The target is a bacterial DUF4259 domain-containing protein. The site was a largely acidic surface made up of several helices and a loop, with some hydrophobic side chains among the charges.

Target sequence: MGTWDATIFGNDTSLDIKEEFFERYNQGEDANTIKNDLTSDLYDDDMYDVLFALAHCLWEVGQLDDEFLLEIKEIILNKEDLELAQELGADSEFLEQRAENLEKFLEKISVKNKNLNN

The starting design was a 65-residue minibinder: PRRPRREEMSDEELLEQAKRFALRAKRYKSPVGEEAFAALAEELIRRGVGREAVYEAVERYLASQ

Here is the predicted structure of the unmutated complex.
Amino acid sequence: MGTWDATIFGNDTSLDIKEEFFERYNQGEDANTIKNDLTSDLYDDDMYDVLFALAHCLWEVGQLDDEFLLEIKEIILNKEDLELAQELGADSEFLEQRAENLEKFLEKISVKNKNLNN
Amino acid sequence: PRRPRREEMSDEELLEQAKRFALRAKRYKSPVGEEAFAALAEELIRRGVGREAVYEAVERYLASQ
Repeated sequence: MGTWDATIFGNDTSLDIKEEFFERYNQGEDANTIKNDLTSDLYDDDMYDVLFALAHCLWEVGQLDDEFLLEIKEIILNKEDLELAQELGADSEFLEQRAENLEKFLEKISVKNKNLNN
Repeated sequence: PRRPRREEMSDEELLEQAKRFALRAKRYKSPVGEEAFAALAEELIRRGVGREAVYEAVERYLASQ
């Protein structure tokens, strides 16, 4: 309950992915190369946290392409991550809050990041 | 975070992951699940488990779900 945080970055996996992405990106590495590297060893118990974190990072730097956005959209609409969280023991309060957060997340990343300048 | 590299996983652990990703690929028709399954299956084959053994074990798992 108090250790389950339903926000996108409320878990160690997503925080670690964000930290590594921006560490490498700010040093000049190509964003898609970072994404491909970080998705090369997916595991069934944290795969969605990795994918959502990367979608956010790519969106933040203006490089979330339509293909990956569609994959994220399908995951959220199919509730793939919520079903996994339930299998791993998440209670109904977490699942409800997570569902709300994912809807807002999808709305956010479906439009361009307004904080980007040319 | 404790995300072991695939090189560090046993054949049994890799096969379990392959089964679970195959199930997700079938259940959701997920490109991510299909790619993950294919990569895991190829690693098992590279280790000498045998293509037929991998796919037979996965098919048996899927049939039981």

Its N-terminal loop and first helix lay against the target's Asp41 to Asp44 loop, and its second helix reached the target's Leu51. Nothing here was measured: the structures were computed, and each outcome reflects a model's score for the interface. Every mutant was built on, and compared with, the best design so far, called the baseline.

F21Y added a hydroxyl to the binder's Phe21, a first-helix residue resting against the target's Leu42, Tyr43, Asp44 and Met47. By the model, this mutant was less likely to bind. It could not be placed reliably on the target, so its contacts are unknown, but there may have been no room for a longer, more polar ring.

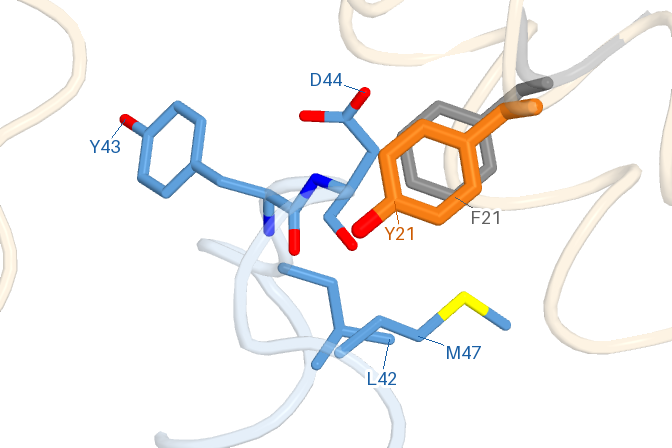
F21Y beside the target's Leu42, Tyr43, Asp44 and Met47, with the old side chain gray, the new one orange and target residues blue. The close-ups each come from a single predicted structure, whose polar contacts are dashed; the text follows the consensus of the predictions, so the two can differ.

I45V shortened a second-helix residue that had no consistent contact with the target. The score was essentially unchanged. Valine stayed clear of the target too, so the interface probably never felt the missing carbon, and the baseline kept its isoleucine.

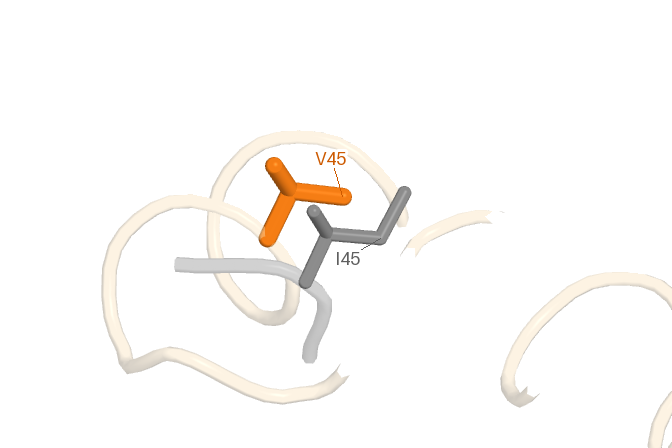
I45V, with no target residue near enough to draw.

R20M removed the charge from the binder's Arg20, which formed a salt bridge from the first helix to the target's Asp44. The model found it about as likely to bind, and the baseline stood. Methionine still leaned on Asp44, suggesting that a long side chain did as well here as the ion pair.

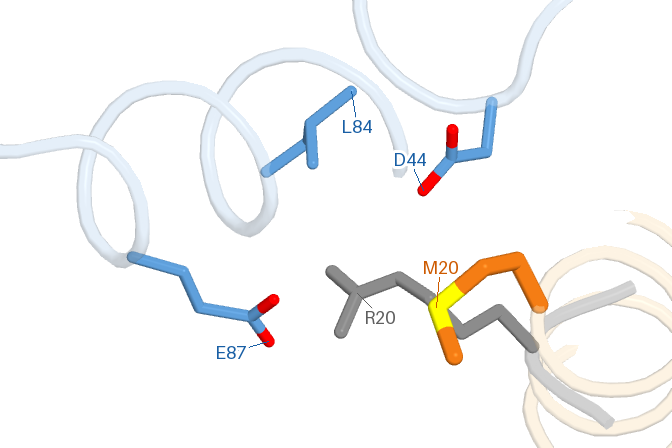
R20M with the target's Asp44, Leu84 and Glu87.

P31K/L40Q changed the second helix, where Pro31 only grazed the target's Glu71 and Leu40 made no lasting contact. The pair was superior by the score and became the baseline. Lys31 formed a salt bridge with the target's Glu67, and Gln40 hydrogen-bonded to the backbone of its Leu42. The backbones of the binder's Arg5 and Arg6 also bonded to the target's Tyr43. Both new side chains suited a polar, acidic surface, but their contributions could not be separated.

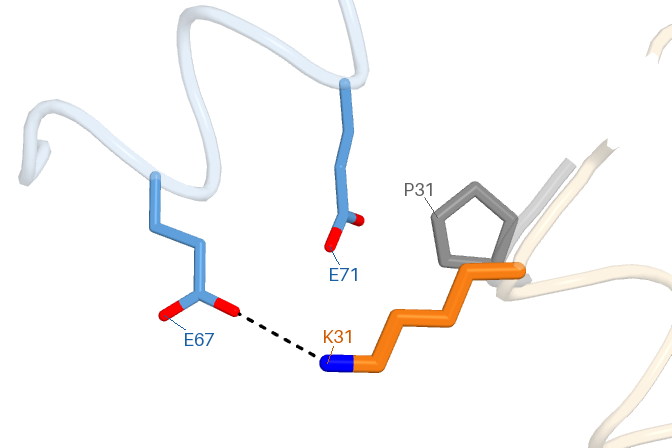
P31K with the target's Glu67 and Glu71.

R24E reversed the charge of the binder's Arg24, in the first helix, which lay against the target's Met47 and hydrogen-bonded to its Tyr48. The mutant was far less likely to bind, by the model, and yielded no trustworthy complex. A carboxylate here was probably repelled by the target's nearby Asp44, Glu80 and Glu87.

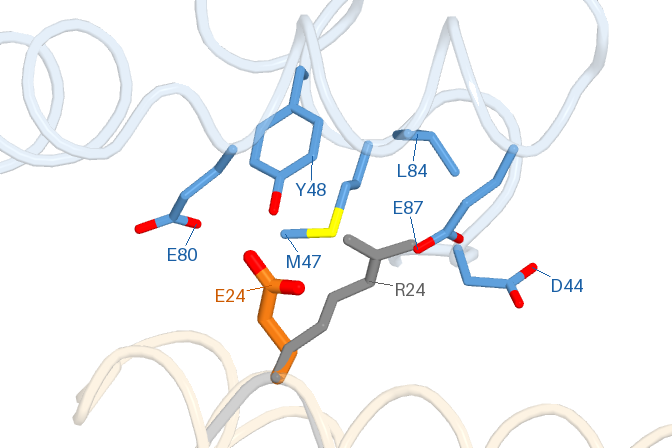
R24E laid onto the earlier pose, with the target's Asp44, Met47, Tyr48, Glu80, Leu84 and Glu87.

F21L swapped the binder's ring against the target's Leu42, Tyr43, Asp44 and Met47 for a smaller aliphatic group. The model rated it more likely to bind, and it was carried forward. Leu21 itself touched only Asp44, but the binder's Arg24 gained a salt bridge to that residue and packed against Tyr48, while its Arg3 reached the target's Val50. The binder's Arg5 lost its backbone bond to Tyr43. Taken with F21Y, this suggested a crowded spot where less bulk let the neighbors settle.

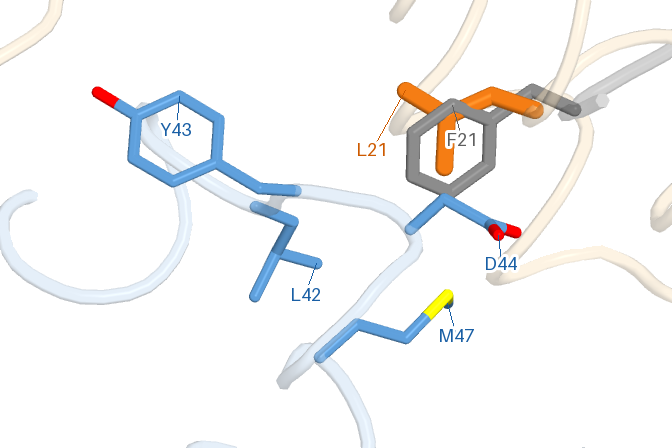
F21L with the target's Leu42, Tyr43, Asp44 and Met47.

R27Y replaced a first-helix arginine that was paired with the target's Glu87. It proved inferior by the score. The tyrosine merely brushed the target's Glu83, so a useful charge pair seems to have been given up for very little.

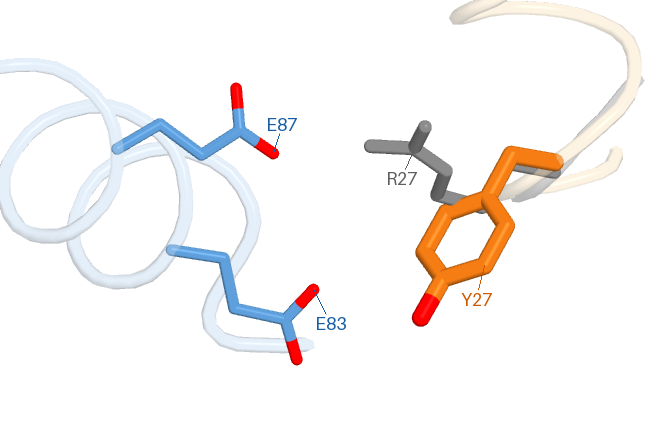
R27Y with the target's Glu83 and Glu87.

L62V trimmed a third-helix residue lying away from the interface. This mutant was more likely to bind, according to the model, and took over as the baseline. Val62 made no steady contact with the target either, so the contacts did not explain the gain.

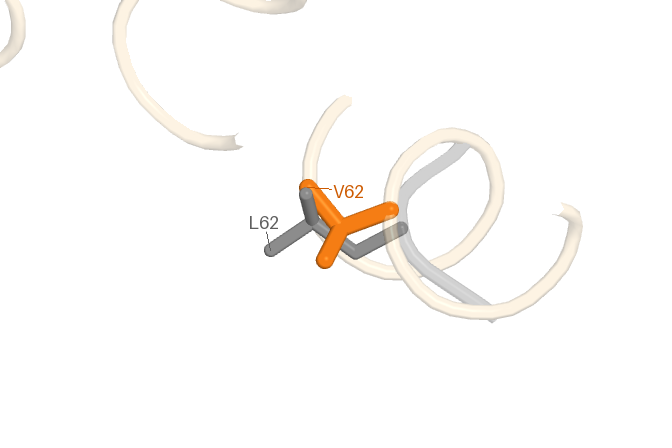
L62V, with no target residue within drawing range.

R5P/Q17R/K31E altered separate parts of the binder. Arg5, in the N-terminal loop, skimmed the target's Tyr43. Gln17, in the first helix, lay against Tyr43 and bonded to the backbone of Asp44, and Lys31 was paired with Glu67. By the score, the combination was far inferior, and the model could not settle on a pose. Glu31 facing the target's Glu67 was an obvious suspect, although a stiffened loop or a bulkier residue 17 could also have been responsible.

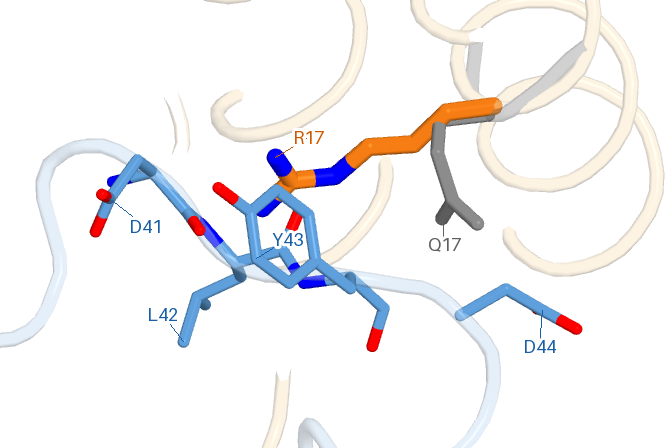
Q17R laid onto the earlier pose, with the target's Asp41, Leu42, Tyr43 and Asp44.

R24Y/Y28H/V32W changed a run of contacts spanning the first two helices. The binder's Arg24 held the target's Asp44 and Tyr48, its Tyr28 touched Glu80 and hydrogen-bonded to Glu83, and its Val32 sat on Met47 and Leu51. The model judged this mutant much less likely to bind. The binder shifted, with Tyr24 and His28 moving toward the target's Ile75 and Trp32 spreading over Lys35, Thr39, Leu42, Leu51, Phe68 and Glu71. The added bulk may have forced a poorer fit despite all the new contacts, though no single mutation could be blamed.

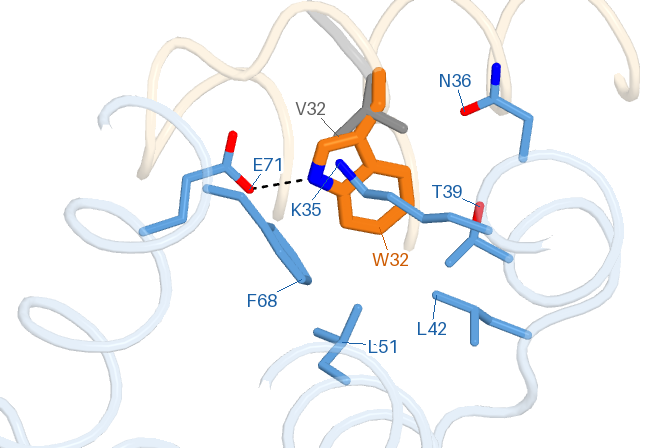
V32W with the target's Lys35, Asn36, Thr39, Leu42, Leu51, Phe68 and Glu71, the old binder laid onto the new pose.

V32I added just one carbon to the binder's valine on the target's Met47 and Leu51. The result was far inferior by the score. Ile32 kept Leu51 and reached Phe68 and Glu71, but left Met47. As with tryptophan, the likely reading was that this hydrophobic patch could not take a larger residue without unseating the helix.

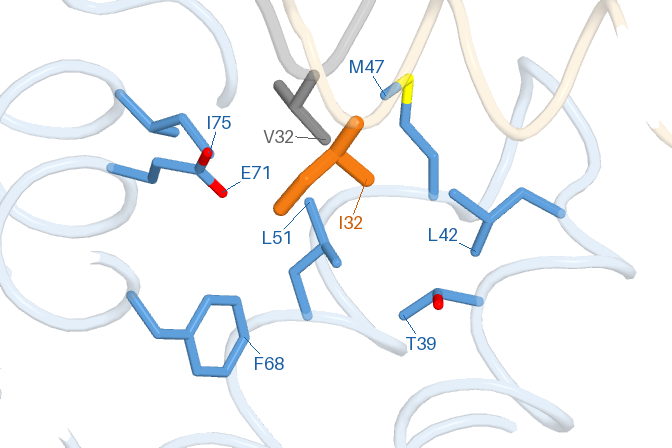
V32I with the target's Thr39, Leu42, Met47, Leu51, Phe68, Glu71 and Ile75.

Q17N shortened the binder's amide that touched the target's Tyr43 and the backbone of Asp44. Binding became less likely, by the model. Yet Asn17 kept both contacts and added a hydrogen bond to the backbone of Leu42, so the contacts offered no clear reason for the drop.

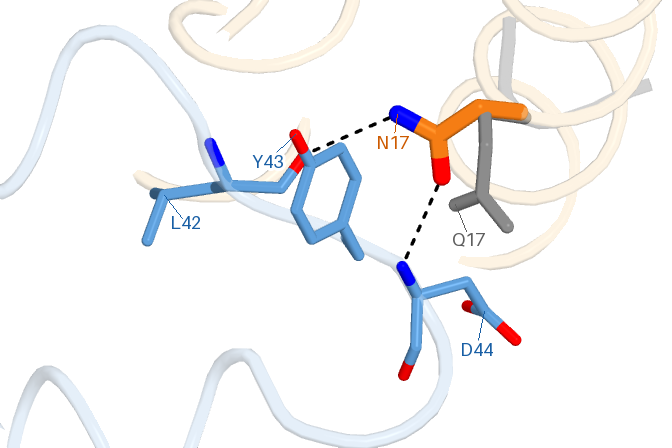
Q17N with the target's Leu42, Tyr43 and Asp44.

Y28F removed the hydroxyl through which the binder's Tyr28 bonded to the target's Glu83. That left the design far less likely to bind in the model. The ring still lay against Glu80 and Glu83, but without the hydrogen bond. A purely nonpolar ring was presumably a poor neighbor for those carboxylates.

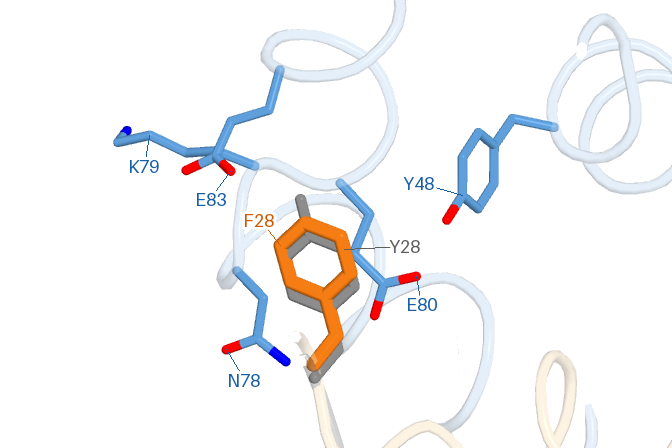
Y28F with the target's Tyr48, Asn78, Lys79, Glu80 and Glu83.

Q17N/G33I/E35R combined the shorter amide beside the target's Tyr43 with mutations in the second helix. There, Gly33 had no steady contact and Glu35 sat near the like-charged Glu71 of the target. This mutant was superior by the score, and all its mutations entered the baseline. Asn17 bonded as it had on its own, Ile33 packed against the target's Met47, and Arg35 ended up near the target's Lys35, another like-charge pairing. The binder's Arg5 gained salt bridges to Glu20 and Asp37, while its Arg24 let go of Tyr48. Since Q17N alone had been unfavorable, the gain probably came from covering Met47, removing the acid near Glu71, or the combination.

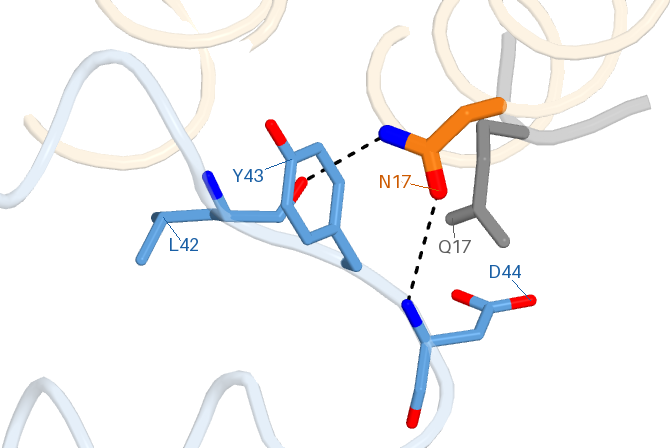
Q17N, as part of this mutant, with the target's Leu42, Tyr43 and Asp44.

R35H then replaced the binder's arginine next to the target's Lys35. The model made this one more likely to bind, and it became the baseline. His35 nestled against the target's Asn36 and Thr39, hydrogen-bonding to the Asn36 backbone and to Ser40, and the binder's Arg24 regained Tyr48. A compact, mostly neutral side chain plausibly suited a spot where both glutamate and arginine had met a like charge.

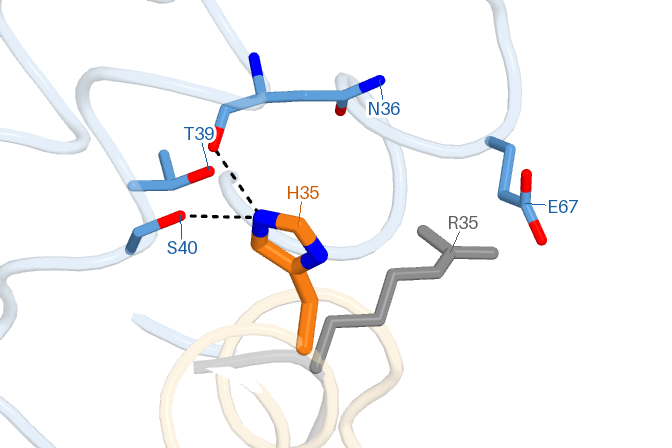
R35H with the target's Asn36, Thr39, Ser40 and Glu67.

R5F/H35R/A36V replaced the binder's Arg5, by now paired with the target's Asp37 and Asp41, its His35, on Asn36, Thr39 and Ser40, and its Ala36, a second-helix residue touching Leu42. It was much inferior by the score. Val36 still touched Leu42, but neither Phe5 nor Arg35 held on to the target, and the binder's Ser30 and Lys31 lost their bonds to Glu71. Undoing R35H probably accounted for part of the loss, with the vanished salt bridges and the larger residue 36 also under suspicion.

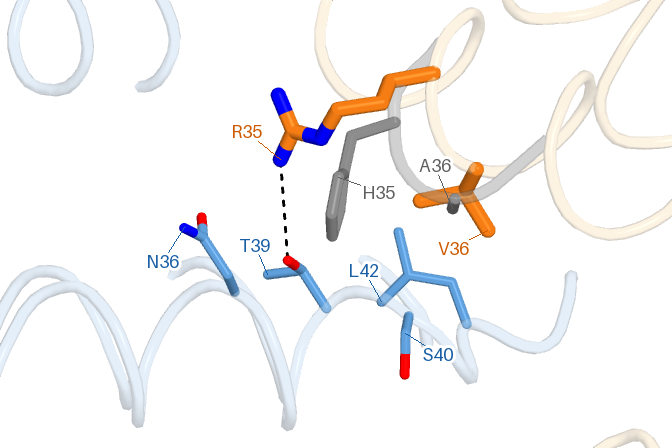
H35R and A36V with the target's Asn36, Thr39, Ser40 and Leu42.

L21M/V32I/A36D changed small and medium hydrophobic residues of the binder. Leu21 lightly touched the target's Leu42 and Met47, Val32 now sat among Thr39, Leu51, Phe68 and Glu71, and Ala36 rested on Leu42. By the model, the mutant was far less likely to bind. Met21 reached Asp44 and Met47, Ile32 lost Thr39 and Phe68, and Asp36 only skirted Asp41 and Tyr43. V32I had been costly on an earlier baseline, and an acid near the target's Asp41 may have added to the damage. The effect of Met21 remained unknown.

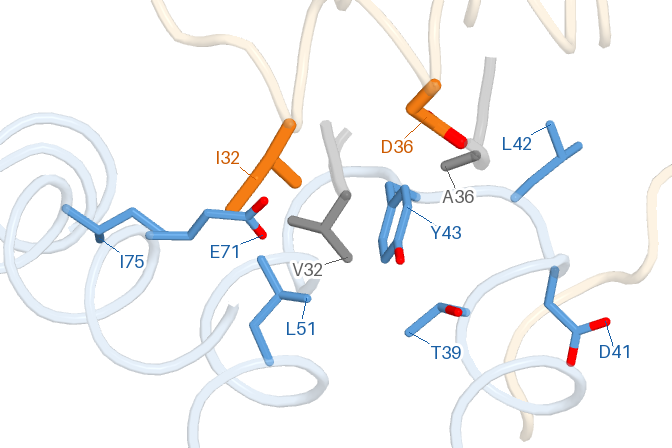
V32I and A36D with the target's Thr39, Asp41, Leu42, Tyr43, Leu51, Glu71 and Ile75.

A36L enlarged the binder's alanine against the target's Leu42. The score ranked it far inferior, and no dependable pose emerged. Along with the valine and aspartate mutants, this suggested that the helix passed too close to the target here for much more than a methyl group.

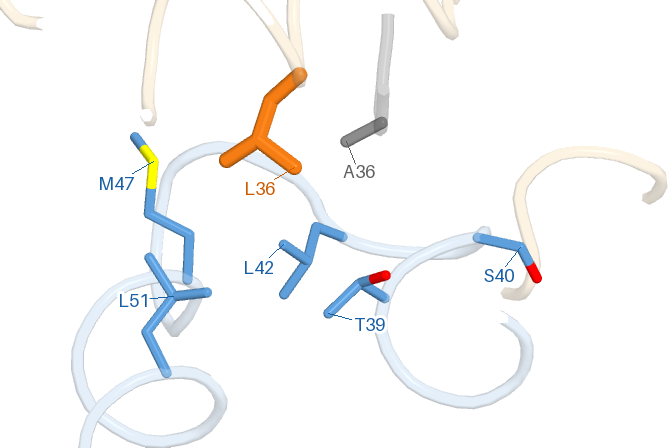
A36L with the target's Thr39, Ser40, Leu42, Met47 and Leu51.

The best design overall was therefore the baseline reached with R35H, which differed from the start by Q17N/F21L/P31K/G33I/E35H/L40Q/L62V. It was far superior to the starting design by the score, and its interface was predicted with confidence.

Final sequence: PRRPRREEMSDEELLENAKRLALRAKRYKSKVIEHAFAAQAEELIRRGVGREAVYEAVERYVASQ

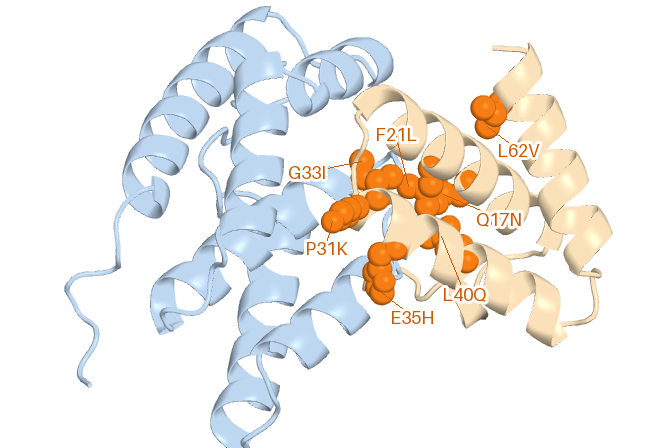
The final complex, with the target pale blue, the binder pale orange and the side chains that differ from the start shown as orange spheres.

For this target, the predictions favor a closely fitted hydrophobic center surrounded by basic and hydrogen-bonding residues. In the center, they favor valine at binder position 32 against the target's Leu51 and Phe68, alanine at 36 against Leu42, and leucine over an aromatic ring at 21. Around it, they favor arginine at binder positions 24 and 27, tyrosine with its hydroxyl at 28 near the target's Glu80 and Glu83, and histidine at 35 by Asn36 and Ser40. The binder's Lys31 on Glu67, Ile33 on Met47 and Gln40 on the backbone of Leu42 look useful too, though each arrived with other mutations. Its arginine-rich N-terminal loop is also modelled as part of the interface, along the target's Asp37, Asp41, Tyr43 and Asp46. The predictions argue against added bulk at binder positions 32 and 36, acids facing the target's carboxylates, and nonpolar rings where a hydrogen bond is available.